# Designing a minibinder for a Phenylobacterium response regulator

A tyrosine on one of the target's helices lay at the heart of this site, surrounded by side chains from all three helices of the starting binder. The target was a response regulator transcription factor from an unclassified Phenylobacterium, possibly a single domain of it, and the binder was a 63-residue miniprotein.

Target sequence: MSNPRPSRPTVIVVDDDDGLRTALRYSLEIEGFNVVTCASGESLLKLALPQTSACLVVDQVLPGISGIDALEVLRERQVDLPAIVITSSPDARLRARTRLADAYLIEKPLLNDLLTRAIRSLLFPSGGPARASANA

Starting binder: MTIEEAIRRFEKMSEEEQKREIEGLAKFLDYVRAAGGGSSSTRARVSRELLKSFSKIYIERYQ

Co-folded model of the target and the binder:
Amino acid sequence: MSNPRPSRPTVIVVDDDDGLRTALRYSLEIEGFNVVTCASGESLLKLALPQTSACLVVDQVLPGISGIDALEVLRERQVDLPAIVITSSPDARLRARTRLADAYLIEKPLLNDLLTRAIRSLLFPSGGPARASANA
Amino acid sequence: MTIEEAIRRFEKMSEEEQKREIEGLAKFLDYVRAAGGGSSSTRARVSRELLKSFSKIYIERYQ
């Protein structure tokens, strides 16, 4: 059994909107996460990402490559960290791409605690392993 | 991190960094008001508390 030396999980937030990026950083830090922020998908692709105990939160609309484009590159590089794509205007194509990239989609504006609950569920999945066998 | 730790980090920032932090929080809270106002989310509540404290510190230092 592992020892109780808790390390704070990391949330990597990618958003070019200064206001949302700032608010997310503080709120997640106060909720007990270590937070890393980027303003672009290109900056995300240059980070040395943790292998475990981390979650990606990526805005879809970014300068340069989009959030889902960046996530797809990470998946091609075998980066399997839990991921959430956030967007103001979800559509069927984005929902499908996000699902294929094994990520979740959350709609802006982030005016409730849904994002934080989703992050915790992805980082601490002891309660709902999965209906991973849901299809036939 | 606690609110107090966030305040201590803010105090060590340059004036320009402090302005950006304040402006980011204010921009987010303006967005919350426009989108429906009265949000009670943790993010909105934390943002209000920090904006109040950061603004007080900034004004006292730079008037």
């Amino acid at each position: 059994m592992s020892n109780p030396r808790p390390s704070r999980p990391t949330v990597i937030v990618v958003d070019d909107d200064d206001g949302l990026r700032t608010a997310l950083r503080y709120s997640l830090e106060i909720e007990g996460f270590n937070v890393v922020t980027c303003a672009s998908g290109e900056s995300l692709l240059k980070l040395a990402l943790p292998q475990t105990s981390a979650c990606l939160v990526v805005d879809q609309v970014l300068p340069g490559i989009s959030g889902i484009d960046a996530l797809e590159v990470l998946r091609e590089r075998q980066v399997d960290l839990p991921a959430i794509v956030i967007t103001s205007s979800p559509d069927a194509r984005l929902r499908a791409r996000t699902r294929l990239a094994d990520a979740y989609l959350i709609e802006k504006p982030l005016l409730n605690d849904l994002l934080t609950r989703a992050i915790r569920s992805l980082l601490f999945p002891s309660g709902g392993p999965a209906r991973a066998s849901a299809n036939a | 991190m606690t609110i107090e730790e966030a305040i201590r980090r803010f105090e060590k920032m340059s004036e320009e960094e402090q302005k950006r932090e304040i402006e980011g929080l204010a921009k987010f809270l303006d967005y919350v008001r426009a989108a429906g106002g009265g949000s009670s989310s943790t993010r909105a509540r934390v943002s209000r508390e920090l904006l109040k404290s950061f603004s007080k510190i900034y004004i006292e230092r730079y008037q």

All structures and binding effects here were computed, and none was measured in an experiment. Each variant carried one edit and was compared with the working design, the best found up to that point.

## The edges of the interface

T42S was predicted to bind far worse. Binder T42, on helix 3, had hydrogen-bonded to target D113 through both backbone and side chain, whereas the serine variant had no reliable pose. Serine keeps the hydroxyl, so threonine's methyl may have helped orient it.

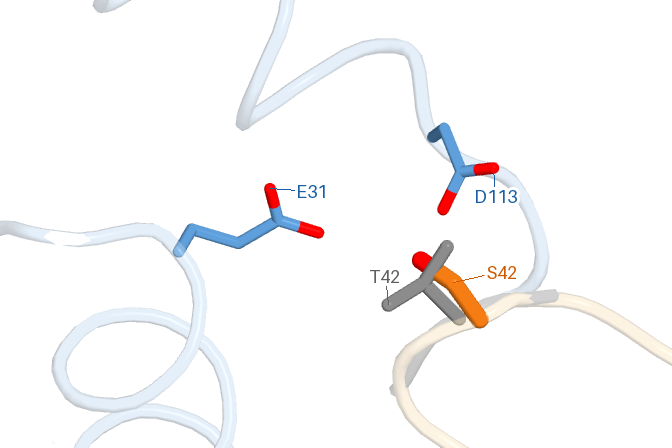
Close-up of T42S near target E31 and D113, with the old side chain gray, the new one orange and target residues blue. Only one of the repeated predictions is pictured each time, with dashes for its possible hydrogen bonds; the description keeps to bonds found in a majority of the models.

M1Y also underperformed badly in silico. The binder's N-terminal methionine had rested against target Y26 and E29 and shared a backbone hydrogen bond with E29. The variant could not be placed with confidence, perhaps because a rigid ring fitted less readily than a flexible chain.

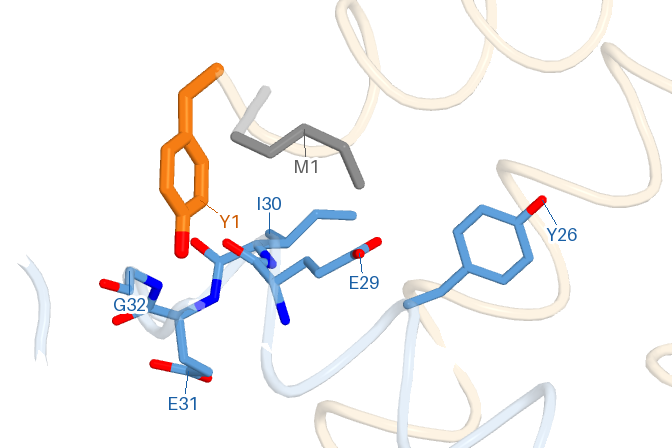
Close-up of M1Y with target Y26, E29 and I30.

## Helix 2 along the target helix

F28Y greatly increased predicted affinity. On binder helix 2, phenylalanine had packed against target G19, L20 and A23, where two small residues leave room for a ring. Tyrosine kept this packing and added a hydrogen bond to the backbone of target L110. That bond plausibly contributed, although binder T42 lost a hydrogen bond to D113. F28Y entered the working design.

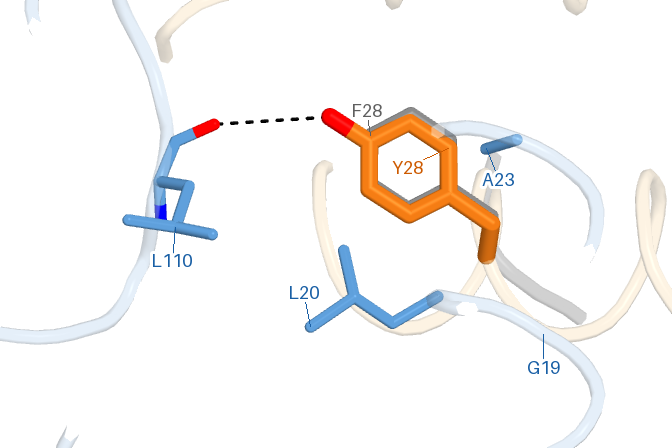
Close-up of F28Y with target G19, L20, A23 and L110.

Y28N was predicted to be strongly deleterious, and no dependable pose emerged. Asparagine can form hydrogen bonds, but it was probably too short and polar to cover target G19, L20 and A23 or reach L110.

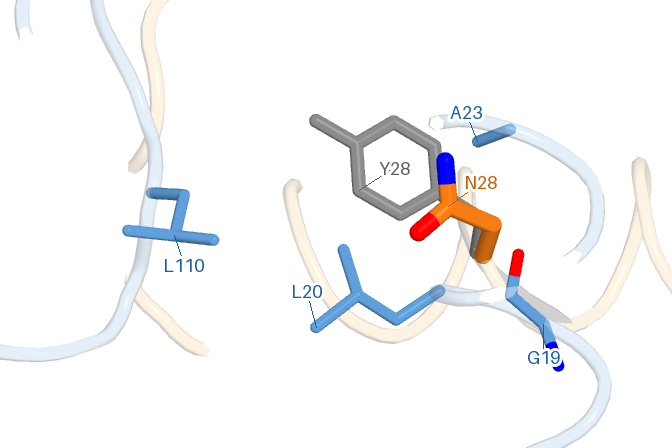
Close-up of Y28N with target G19, L20, A23 and L110.

For E21P, the predicted effect was negative. Binder E21, also on helix 2, had formed a salt bridge with target R25 and both hydrogen-bonded to and packed against Y26. Proline made no lasting target contact, and the binder adopted a different pose. Losing the carboxylate could explain this, as could proline's tendency to disturb helices.

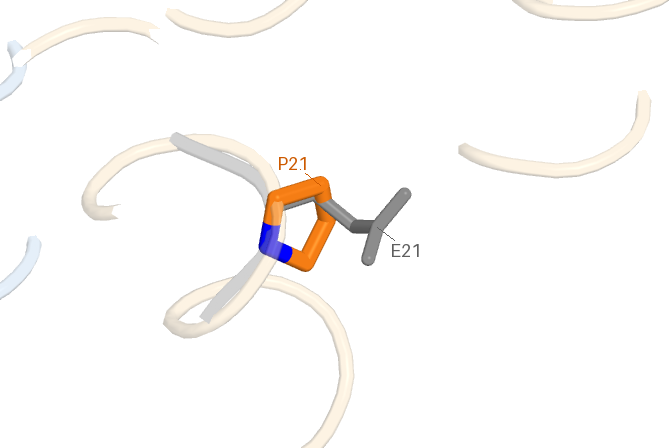
Close-up of the E21P edit in the binder.

E21V was predicted to bind much worse and left the pose uncertain. Valine can neither pair with target R25 nor hydrogen-bond to Y26 through its side chain. Together, the two replacements suggested that glutamate's charge and reach mattered.

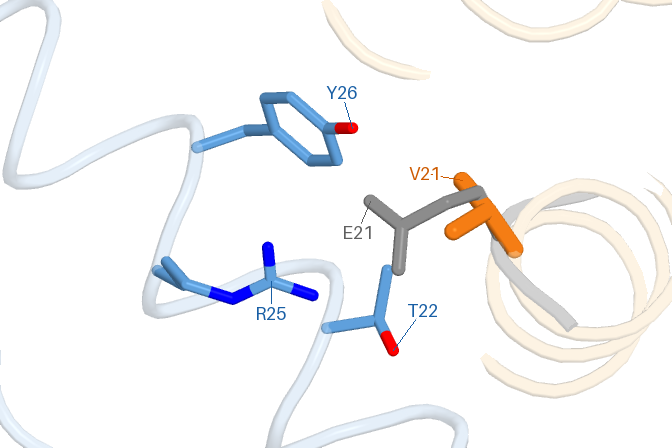
Close-up of E21V with target T22, R25 and Y26.

With K27M, predicted affinity decreased. The binder's lysine had formed a salt bridge with target D17 and lain against G19, while methionine held no consistent contact. Since the two are similar in length, the positive charge was probably what suited this acidic spot.

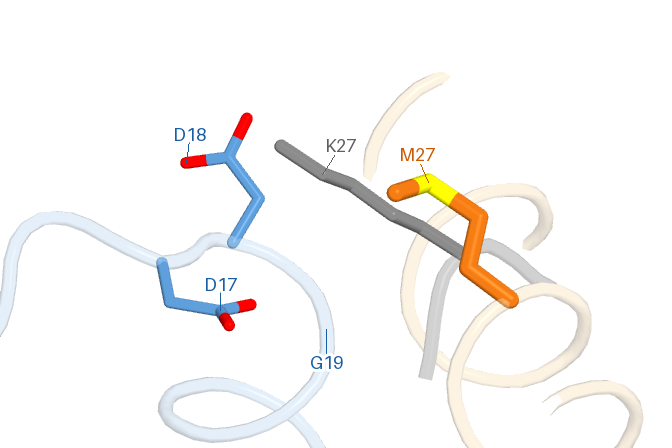
Close-up of K27M with target D17, D18 and G19.

G24V had a large negative predicted effect. Binder G24 had only grazed target D18, G19 and T22, and with valine there was no trustworthy pose. A branched side chain may have been too bulky where the helices approached so closely.

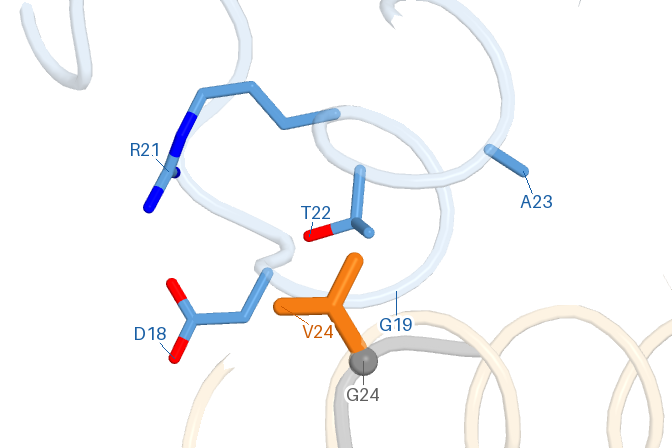
Close-up of G24V with target D18, G19, T22 and A23.

Y28W underperformed by a wide margin in silico, without a convincing pose. Tryptophan retains aromatic character, but its larger ring system may not have fitted over target G19, L20 and A23, and it lacks the hydroxyl that had reached L110.

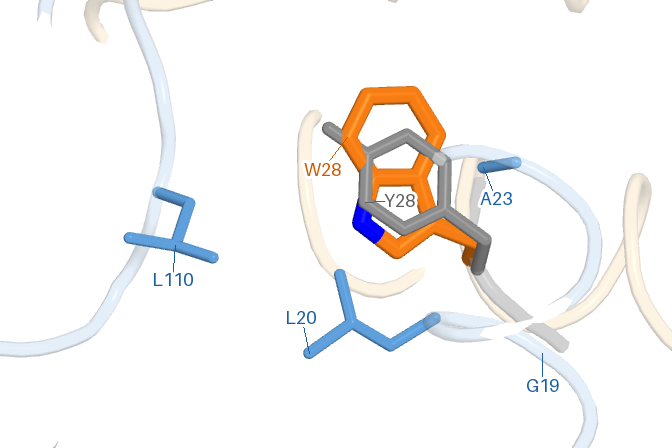
Close-up of Y28W with target G19, L20, A23 and L110.

G24S was predicted to bind far worse, and the complex could not be modelled confidently. Even serine may have crowded the gap beside target G19 and T22, or buried a hydroxyl without a partner.

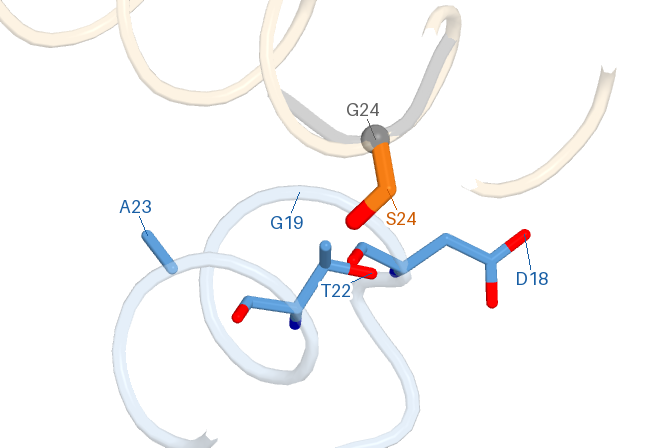
Close-up of G24S with target D18, G19, T22 and A23.

Y28L sharply decreased predicted affinity and gave no reliable pose. Leucine is hydrophobic but offers neither a flat face for target G19, L20 and A23 nor a donor for L110. Hydrophobicity alone seemed insufficient, since only phenylalanine and tyrosine had suited this position.

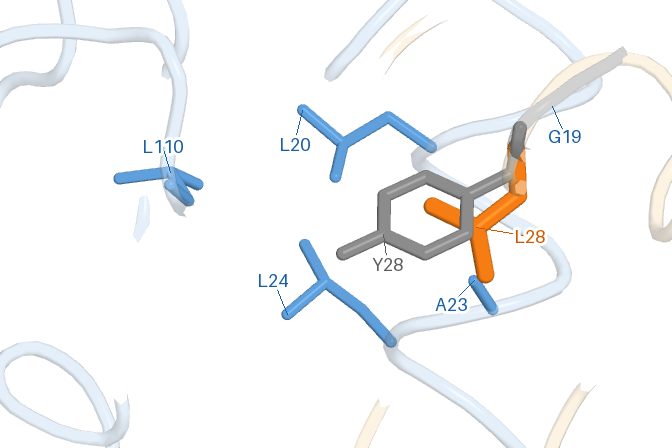
Close-up of Y28L with target G19, L20, A23 and L110.

G24A was predicted to be strongly beneficial. Where glycine had hardly made contact, alanine packed against target T22, and binder K27 gained a second salt bridge, to D18. A methyl group apparently filled a space that could not accommodate serine or valine, and alanine may also have steadied the helix. The working design now carried G24A+F28Y.

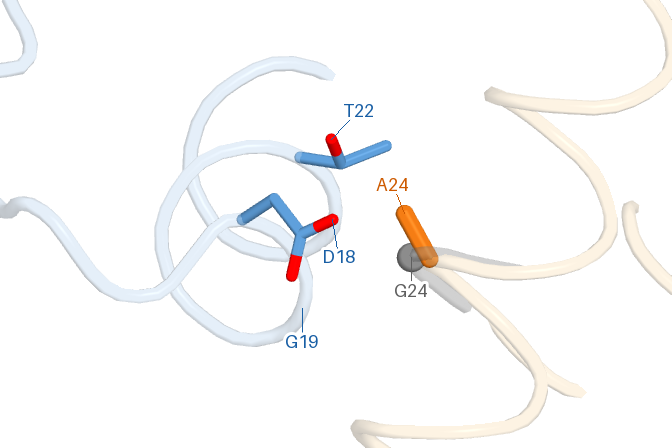
Close-up of G24A with target D18, G19 and T22.

## Around target Y26 and E29

F54I was predicted to bind much worse. Binder F54, on helix 3, had packed against target Y26, and the isoleucine variant had no well-defined pose. The shorter, branched side chain probably could not reproduce the contact between two aromatic rings.

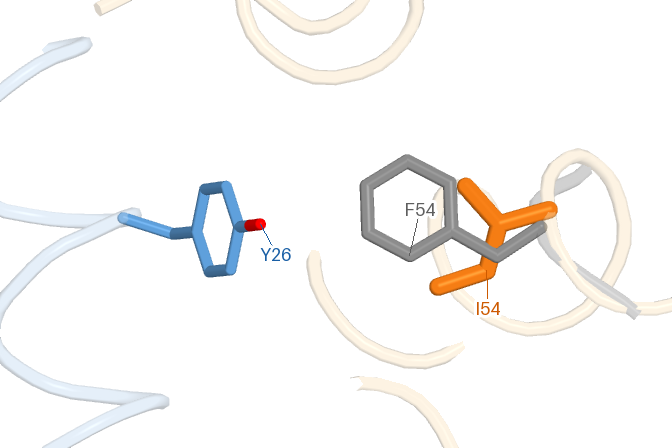
Close-up of F54I with target Y26.

M1Y, tried on the updated working design, again had a strongly negative predicted effect. Methionine here touched only target E29, through packing and the backbone hydrogen bond, and tyrosine once more left the pose unresolved. These modest contacts did not readily explain so large an effect.

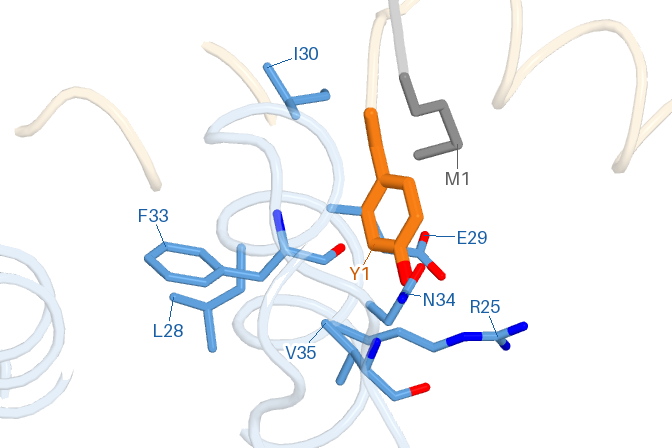
Close-up of M1Y with target R25, L28, E29 and I30.

For L25E, predicted affinity fell steeply. Binder L25, on helix 2, had nestled against target T22 and Y26, whereas the variant could not be positioned reliably. Glutamate would have put a charge into this packed patch, likely at a high cost in lost hydration.

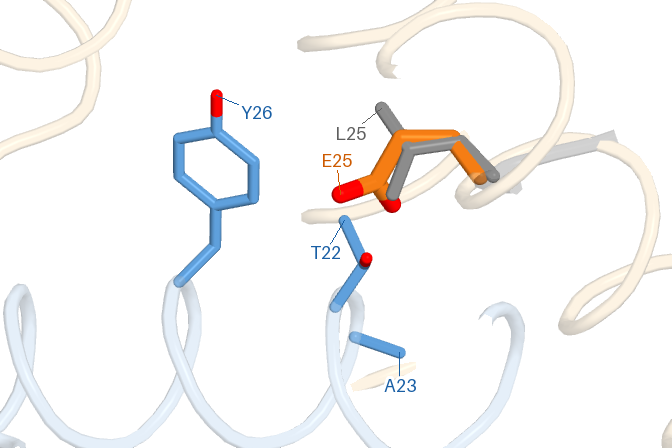
Close-up of L25E with target T22, A23 and Y26.

## Helix 3 and the target's L110–T116 segment

R43Y outperformed the working design in silico. The binder's arginine had packed against target A23, L24 and S27 and hydrogen-bonded to the L110 backbone. Tyrosine packed against L24, S27 and L110 and hydrogen-bonded to both the backbone and side chain of T116. A ring tipped with a hydroxyl seemed well matched to this mix of leucines and polar groups.

Nearby, binder A35 gained contact with target P109 and binder S41 with L111, while V32 and A35 lost theirs with L111, so the benefit may not have been wholly local. The edit was kept.

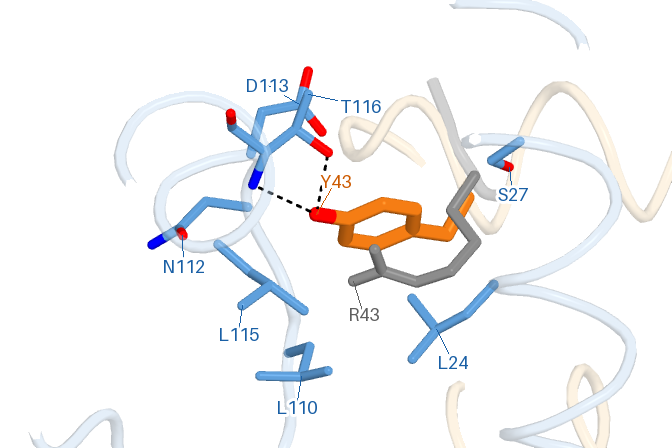
Close-up of R43Y with target L24, S27, L110 and T116.

## The complete interface

The best design overall combined G24A+F28Y+R43Y. It was predicted to bind far better than the starting binder, and its interface was modelled with confidence.

Final binder: MTIEEAIRRFEKMSEEEQKREIEALAKYLDYVRAAGGGSSSTYARVSRELLKSFSKIYIERYQ

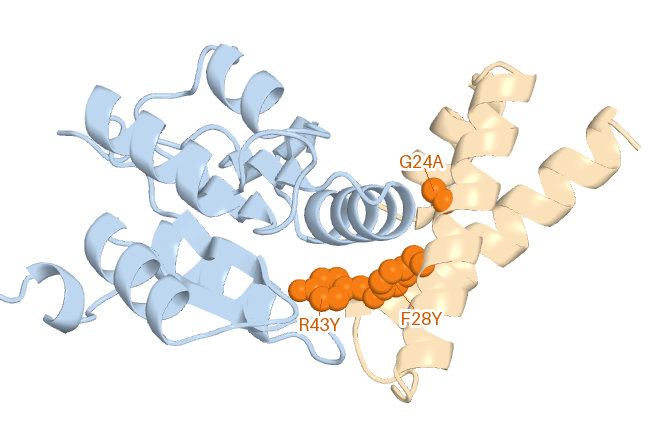
The whole final complex, with the target pale blue, the binder pale orange and side chains that differ from the start as orange spheres.

## What this target wants from a binder

The predictions favored close packing along the target helix from G19 to Y26. On the binder, that meant alanine at 24 against target T22, leucine at 25 against T22 and Y26, and phenylalanine at 54 against Y26. Tyrosine was preferred at 28, over target G19, L20 and A23, although its hydrogen bond to L110 was absent from the final model. A second tyrosine, at 43, linked target L24 and L110 with T116.

Around this core, the models favored complementary charges: binder E21 for target R25, and binder K27 for D17 and D18. They also preferred threonine at 42 beside target D113 and methionine at 1 beside E29.

The predictions argued against exceeding alanine's size at 24, putting an acid at 25, removing the charges at 21 or 27, or replacing the six-membered rings at 28 and 54. Even conservative edits such as T42S and Y28W carried large predicted costs, so exact shape appeared to matter as much as chemical class.